# An antibody interface with a DUF4176 domain-containing protein

This site poses a problem of mixed chemistry. One loop places an aspartate and a valine close together, while nearby strands present phenylalanines alongside charged side chains. A binder must bury the nonpolar surfaces without stranding polar groups that give up their water. The target is a DUF4176 domain-containing protein from a Clostridiaceae bacterium, and the binder is an antibody Fv. All structures and binding outcomes here are computed, and none comes from experiment.

Target sequence: MKKDELLPMGTVLFLKDGVQKVMIIGRGTVVGAPDDKQYYYDYTCCPYPMGLDKESIFFFNHEDIARVEFMGYVDETEEQFRDRFFSWTKETDIPQGKTGE

Starting Fv: VH: DVQLQESGPSLVKPSQTLSLTCSVTGDTDKVKIVSWIRKFPGNRLEYMGYVDRQGQTYYNPSLKSRISITRDTSKNQYYLDLNSVTTEDTATYYCANGNLLYWGQGTLVTVSA VL: DIVLTQSPATLSVTPGNSVSLSCRASQSVYSVLHWYQQKSHESPRLLIKFANELESGIPSRFSGSGSGTDFTLSINSVETEDFGMYFCQQGDLLPLTFGGGTKLEIK

Predicted structure:
């Protein structure tokens, strides 16, 4: 994934094996696995339009996206975040997590 | 390559519970959500609901008091229960994945006294 | 629920000719409209997703167009294997809903 391809906060989309729309609410989330290892994911999302509820957060990567329905807001602070995110991904020892969770 | 297959009784009496199983085999990582759809005589399709990997469900409001969709993750099996059936529930029942790309072959269930 | 109205109910065509099938939604579904084929004794087969994206393995004679409330499935040069039922399905709002179908039959 190229720097300019990182989707902004509030983007609404369908995942490849998804039924309902989801909305991006985070990027670059580090998640602990049962084996005490950590993984990062490109995106965190919630169901659209219901939003967050107790167990509705999903983690996924750019390759899991089927279709973008609405592109979120981009300004200079978003562009600065993209730069920091991609710098971090090149330096981190944390592997990217895979598909679905 | 992924396969879904419905199984269960083909005949159910009115007022009983219709119970069906969807077995998912092959590349099971491609099926994260299982949906149930039924096709009535006369070719009307109705989306019934789904269950996701986390066990969360959606039920069509037309069925909400009668329907239950569950799963057994260790067996890659997904279950449909429809309570208090009537002859109007006679249909071919399908399971499918979330985006309705992979479908089972369907199983005809007749509700008759 | 979003109602999808397909027309015509039956379409008779000579192989080799081209046809268009209509699907109209009771409210905008944006581009979240999918097309399926179902032949006798078979499961539905996805043809077109998101109004105009051809599913892998589907012949290029199938195409889709439209957005909002009006959608069209086009079959260029119908082949004998294309006869059967065609359904549209919207994915914009739960519950997912299907059109009543168009039967494509030999003239």
């Amino acid at each position: 994934m190229k720097k300019d391809e990182l989707l902004p906060m509030g983007t609404v989309l369908f995942l490849k094996d998804g039924v309902q729309k989801v909305m991006i609410i985070g990027r670059g989330t580090v998640v602990g696995a049962p084996d005490d290892k950590q993984y990062y994911y490109d995106y965190t999302c919630c169901p659209y339009p219901m939003g967050l509820d107790k167990e509705s957060i999903f983690f996924f990567n750019h390759e899991d996206i089927a279709r973008v329905e609405f592109m979120g807001y981009v300004d200079e602070t978003e562009e600065q975040f993209r730069d920091r995110f991609f710098s971090w991904t090149k330096e981190t020892d944390i592997p990217q997590g895979k598909t679905g969770e | 390559d992924v396969q879904l297959q419905e199984s269960g009784p083909s005949l159910v009496k009115p007022s009983q519970t219709l119970s069906l199983t969807c077995s998912v085999t092959g590349d099971t990582d491609k099926v994260k959500i299982v949906s149930w759809i039924r096709k009535f005589p006369g070719n009307r399709l109705e989306y019934m609901g789904y269950v996701d990997r986390q066990g969360q469900t959606y039920y069509n409001p037309s069925l909400k008091s009668r329907i239950s969709i569950t799963r057994d993750t260790s067996k890659n099996q997904y279950y449909l229960d429809l309570n208090s059936v009537t002859t109007e529930d006679t249909a071919t029942y399908y399971c499918a994945n979330g985006n309705l790309l992979y479908w089972g072959q369907g199983t005809l269930v007749t509700v008759s006294a | 629920d979003i109602v999808l109205t397909q027309s015509p109910a039956t379409l008779s065509v000579t192989p080799g000719n081209s046809v268009s099938l209509s699907c109209r939604a009771s409210q905008s579904v944006y581009s979240v409209l999918h097309w399926y084929q179902q032949k006798s004794h078979e499961s539905p087969r996805l043809l077109i997703k998101f109004a105009n994206e051809l599913e892998s393995g589907i012949p290029s004679r199938f195409s889709g167009s439209g957005s909002g409330t009006d959608f069209t499935l086009s079959i260029n040069s119908v082949e004998t294997e294309d006869f059967g039922m065609y359904f549209c399905q919207q994915g914009d709002l739960l519950p997912l809903t299907f059109g009543g179908g168009t039967k494509l039959e030999i003239k």

Numbering is sequential along each chain. Each design is built on and compared with the template, the best sequence so far.

## Heavy CDR2 and light CDR2

Design 1 combines heavy Tyr50Val and Arg53Pro. Tyr50 rests against target Val19 and hydrogen-bonds to target Gln20, while Arg53 only grazes target Gly100. The modelled interface deteriorates, and the template stays. Val50 still meets Val19 but cannot bond to Gln20, Pro53 has no persistent contact, and heavy Ile33 loses its packing on Val19. Either the missing aromatic ring or proline's backbone constraint could be responsible.

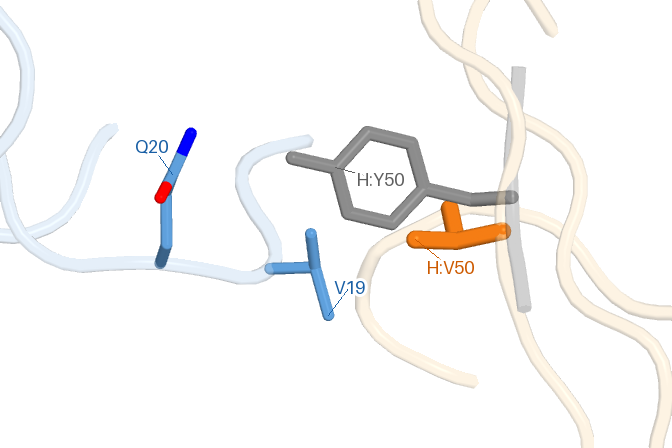
Heavy Tyr50Val beside target Val19 and Gln20, with the old side chain gray, the new one orange and target residues blue. These views use one predicted model apiece and draw its polar contacts as dashes; the text follows the consensus of the predictions, so the two can differ.

Design 2 introduces light Glu53Tyr, replacing a salt-bridge partner of target Arg67. The mutation is predicted to be neutral and is not kept. Tyr53 hardly reaches Arg67, and heavy Arg53 settles against target Gly100. The ion pair may contribute little net energy, as is common where water competes for both charges.

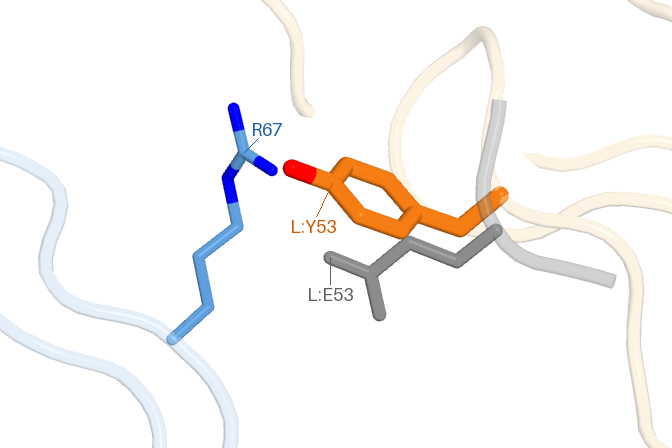
Light Glu53Tyr beside target Arg67.

## Heavy-chain loops around target Asp17

Design 3 pairs heavy Lys30His with heavy Gln56Met. Lys30 brushes target Asp17, and Gln56 hydrogen-bonds to the backbone of target Glu55. Predicted affinity is about unchanged, so the template stands. His30 remains marginal, Met56 packs against Glu55, and heavy Lys32 gains a bond to the backbone of target Thr99. The new contacts may offset the lost bond.

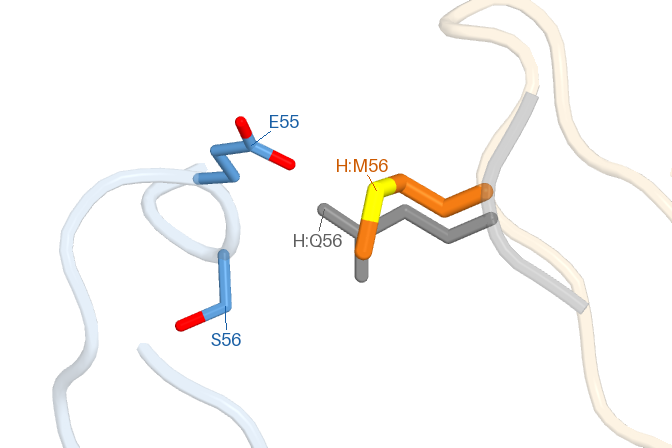
Heavy Gln56Met near target Glu55 and Ser56.

In design 4, heavy Ile33Val accompanies light Phe50Ile. Ile33 binds target Asp17 through its backbone and touches target Val19; Phe50 lies against target Phe14 and Arg67. The predicted effect is negligible, and neither mutation is retained. Val33 preserves both interactions, whereas Ile50 keeps only Arg67. A backbone bond can survive a side-chain trim, and the ring's contact with Phe14 appears dispensable here.

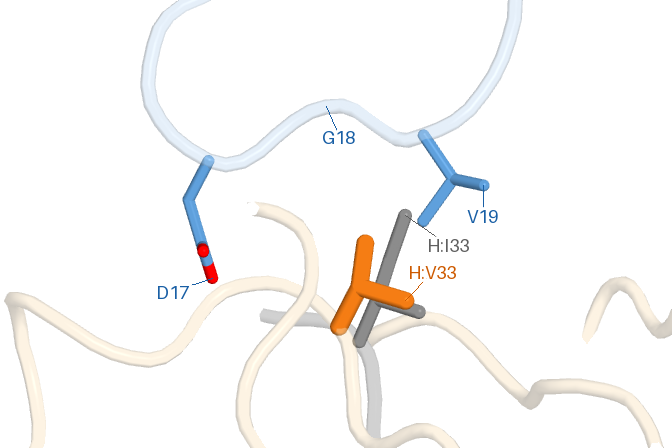
Heavy Ile33Val against target Asp17, Gly18 and Val19.

Design 5 carries heavy Gly98Tyr and light Phe50Met. The Gly98 backbone hydrogen-bonds to target Asp17, and Phe50 contacts target Phe14 and Arg67. The pair is predicted to be strongly deleterious and is dropped. No reliable binding geometry emerges, so new contacts cannot be assigned. Because light position 50 accepts isoleucine in design 4, suspicion falls on the ring at heavy 98, where close backbone approach may leave little room.

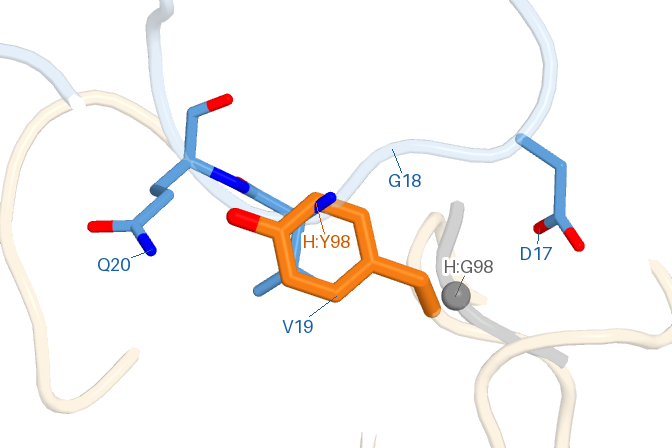
Heavy Gly98Tyr, superimposed on the template's pose, with target Asp17, Gly18, Val19 and Gln20.

Design 6 makes heavy Val31Thr and Asp52Ser, at residues that lightly touch target Asp17 and Phe58, respectively. The modelled interface is neither better nor worse, and the template is unchanged. Thr31 stays peripheral and Ser52 makes no lasting contact, while heavy Gln56 picks up target Phe58 and the backbone of target Ile57. Both mutated positions probably lie too far out for small substitutions to matter.

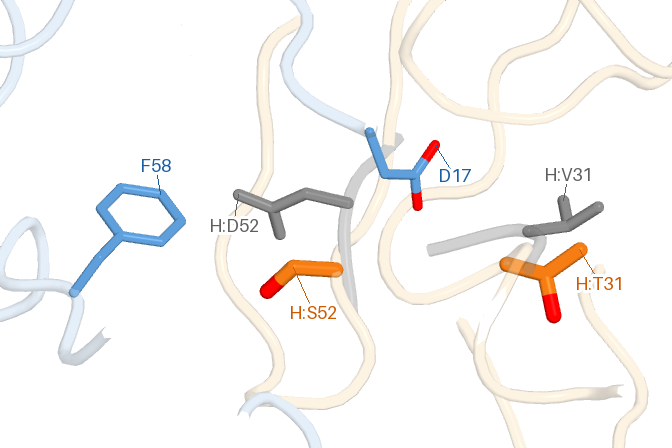
Heavy Val31Thr and Asp52Ser with target Asp17 and Phe58.

Design 7 joins heavy Asp52Trp to heavy Gly98His. Asp52 skims target Phe58, and Gly98 offers its backbone to target Asp17. Predicted affinity falls sharply, and the design is set aside. The complex cannot be placed with confidence. Crowding at position 98 would fit both this result and design 5, although the bulky tryptophan could also interfere.

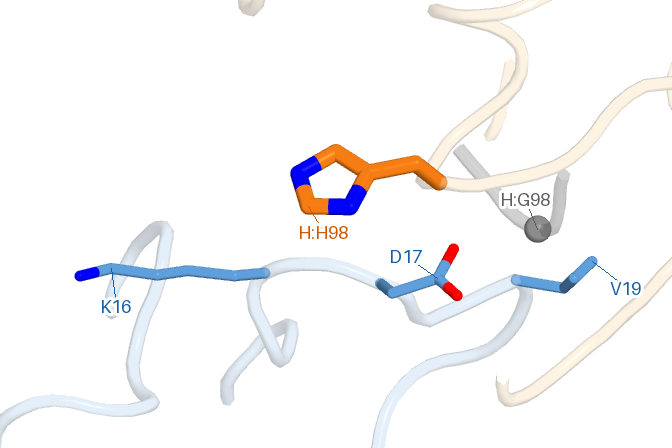
Heavy Gly98His, overlaid on the template's pose, with target Lys16, Asp17 and Val19.

Design 8 changes only heavy Ile33Thr, at the residue that bonds to target Asp17 through its backbone and packs against target Val19. The modelled interface improves, and this becomes the template. Thr33 gives up the Val19 packing but keeps its backbone bond and adds a bond to the backbone of Asp17. Threonine resembles the valine of design 4 in shape, so its hydroxyl is the likely advantage.

Other contacts shift too. Heavy Lys32 moves from target Thr99 onto Asp17, and light Asp92 gains a backbone bond to target Lys21. The bonds from heavy Tyr50 to target Gln20 and from heavy Asn99 to target Lys16 disappear, suggesting that neither is essential.

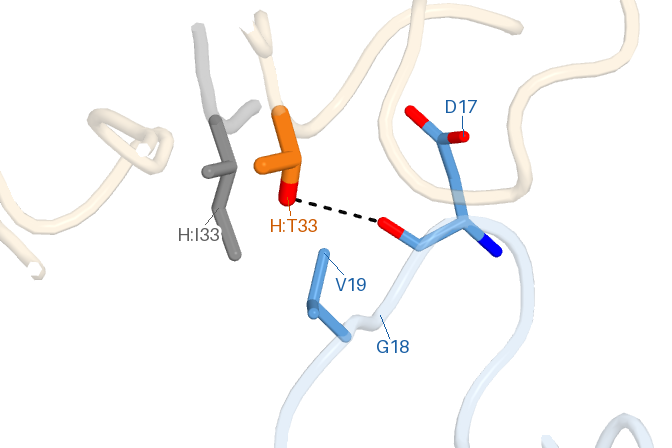
Heavy Ile33Thr against target Asp17, Gly18 and Val19.

Design 9 introduces heavy Lys30Tyr and Ser35Tyr, where the existing residues make only glancing contact with target Asp17 and Val19, respectively. The predicted effect is strongly negative, so the design 8 template remains. No dependable pose is obtained. Position 35 usually points toward the junction of the heavy and light domains, where tyrosine might not fit, but the two mutations are not separated.

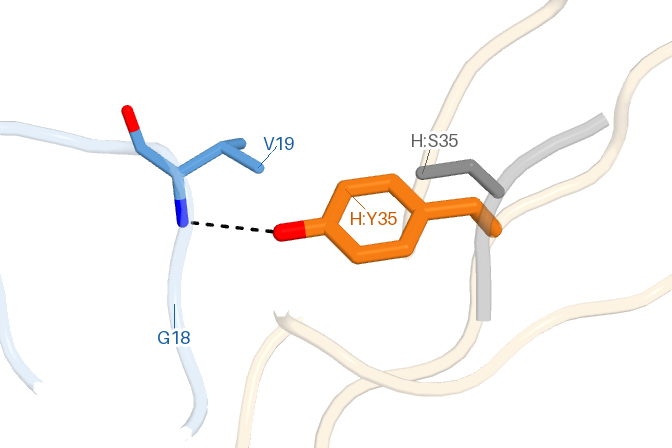
Heavy Ser35Tyr near target Gly18 and Val19.

## The flanks near target Phe58 and Phe14

Design 10 tests heavy Arg53Asn, at a residue with no consistent target contact in this template. Predicted affinity holds level, and the mutation is not adopted. Asn53 is equally disengaged, which suggests that the positive charge here adds little.

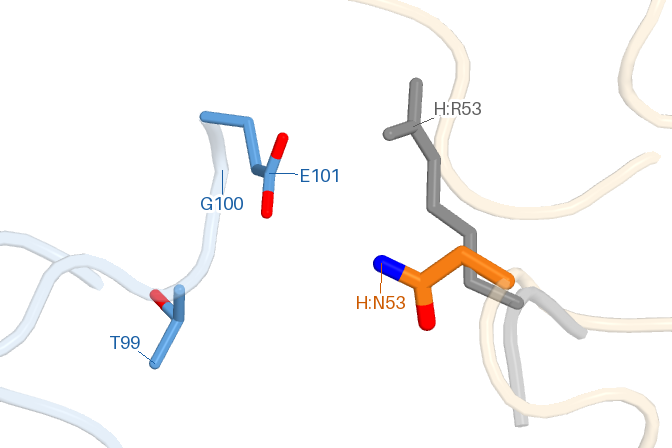
Heavy Arg53Asn near target Thr99, Gly100 and Glu101.

Design 11 combines heavy Lys32Tyr and light Phe50Tyr. Lys32 packs against target Asp17 and bonds to it through the backbone; Phe50 spans target Phe14 and Arg67. Together they are predicted to be neutral, leaving the template as it is. Tyr32 reproduces the lysine's contacts, and light Tyr50 retains Arg67 but loses Phe14. Heavy position 32 seems to depend more on its backbone than on its charge.

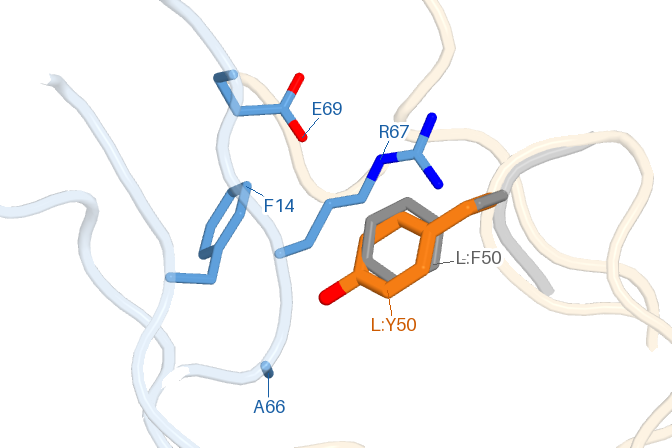
Light Phe50Tyr with target Phe14, Ala66, Arg67 and Glu69.

Design 12 brings together heavy Gln54Arg and Asn99Ser. Gln54 leans on target Phe58, and the Asn99 backbone bonds to target Asp17. Predicted affinity rises, and both mutations enter the template. Arg54 and Ser99 make the same contacts as their predecessors, so the contacts do not explain the gain. Arginine can pair favorably with an aromatic face, and serine might ease a tight loop, but neither is tested alone.

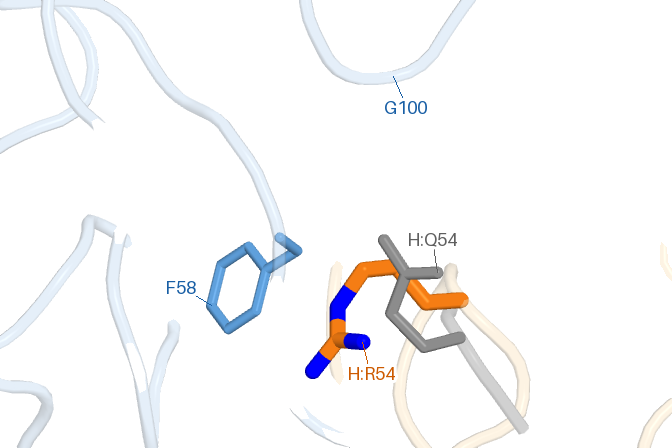
Heavy Gln54Arg beside target Phe58 and Gly100.

## Light CDR1 and the heavy-chain contacts

Design 13 pairs heavy Thr33His with light Val32Tyr. Thr33 hydrogen-bonds to target Asp17, and Val32 touches target Phe14. The predicted effect is negative, and design 12 remains the template. His33 keeps the Asp17 bonds and reaches target Val19. Tyr32 packs against target Phe14, Lys21 and Glu69, bonding to the last. However, light Leu96 loses Val19 and light Asp92 loses its backbone bond to Lys21. The larger rings may gain their contacts by displacing light CDR3.

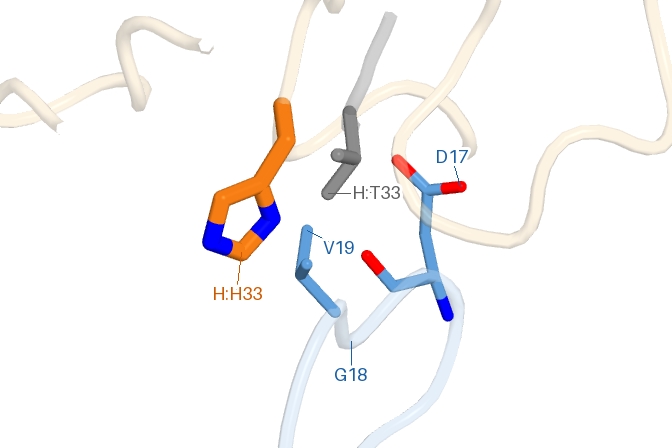
Heavy Thr33His against target Asp17, Gly18 and Val19.

Design 14 makes light Tyr30His and Ser31Glu. Tyr30 has no regular contact with the target, and Ser31 just reaches target Arg67. The pair is predicted to be beneficial and is carried forward. His30 stays clear of the target, while Glu31 packs against Arg67 and forms a salt bridge with it. That interaction plausibly outweighs the repulsion from target Glu69, now close to both Glu31 and light Asp92, though an indirect effect of His30 cannot be excluded.

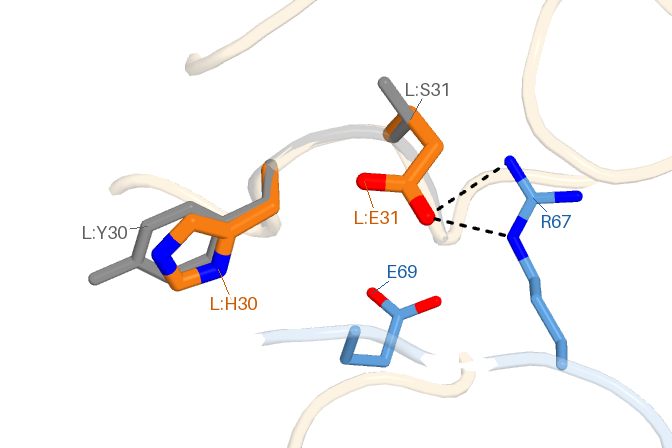
Light Ser31Glu and Tyr30His with target Arg67 and Glu69.

Design 15 combines heavy Arg54Tyr and Gly98Lys. Arg54 lies on target Phe58, and the Gly98 backbone bonds to target Asp17. The modelled interface deteriorates severely, and the mutations are discarded. No credible pose results, even though lysine could in principle complement Asp17. Lack of space at position 98 is again a reasonable inference, with a possible contribution from losing Arg54.

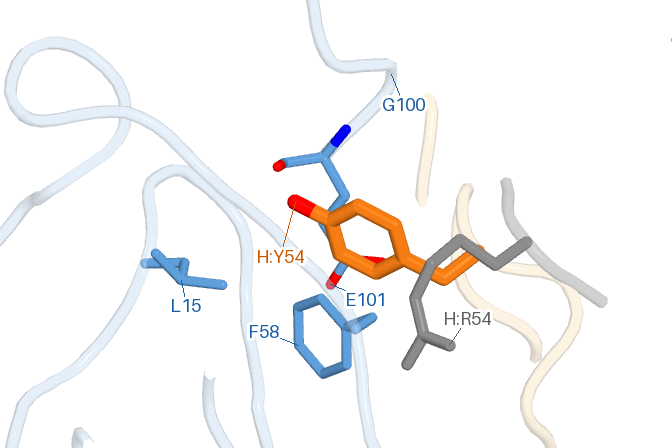
Heavy Arg54Tyr, placed on the template's pose, with target Leu15, Phe58, Gly100 and Glu101.

## The assembled complex

Design 14 is the best overall, carrying heavy Ile33Thr, Gln54Arg and Asn99Ser with light Tyr30His and Ser31Glu. Its interface is modelled with confidence, and its predicted binding is far better than that of the starting Fv.

Final Fv: VH: DVQLQESGPSLVKPSQTLSLTCSVTGDTDKVKTVSWIRKFPGNRLEYMGYVDRRGQTYYNPSLKSRISITRDTSKNQYYLDLNSVTTEDTATYYCANGSLLYWGQGTLVTVSA VL: DIVLTQSPATLSVTPGNSVSLSCRASQSVHEVLHWYQQKSHESPRLLIKFANELESGIPSRFSGSGSGTDFTLSINSVETEDFGMYFCQQGDLLPLTFGGGTKLEIK

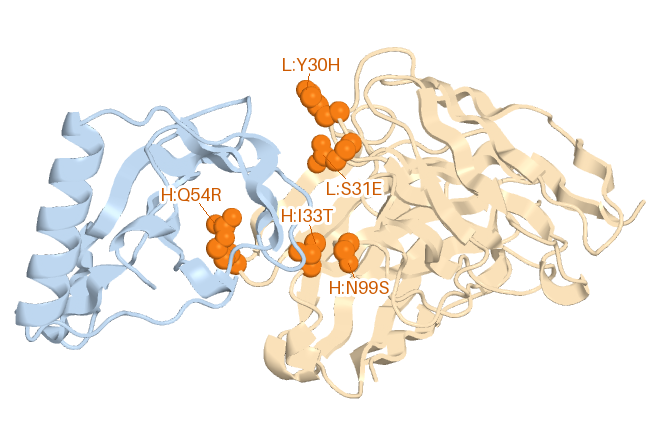
The whole final complex, with the target pale blue, the binder pale orange and side chains that differ from the start as orange spheres.

## What the target asks of a binder

The predictions favor a close polar fit around target Asp17, supplied by heavy Asn97 and the backbones of heavy residues 32, 33, 98 and 99. They prefer a small hydroxyl-bearing threonine at heavy 33 and glycine at heavy 98. Heavy Tyr50 and light Leu96 provide nonpolar cover for target Val19, while light Leu94 meets target Gln20.

On the flanks, the favored design places heavy Arg54 on target Phe58, introduced together with heavy Ser99, and light Val32 and Phe50 on target Phe14. Acidic side chains face the target's basic ones: light Asp92 pairs with Lys21, and light Glu31 and Glu53 with Arg67. Light positions 50 and 53 appear tolerant of substitution.

The predictions chiefly disfavor added bulk near the target's Asp17–Val19 loop. Every design that replaces heavy Gly98 loses a reliable pose, as does the one with tyrosine at heavy 35, although each carries another mutation. Rings at heavy 33 and light 32 together, and valine at heavy 50 with proline at heavy 53, are also disfavored. Extra contacts seem useful only when the neighboring loops can keep their fit.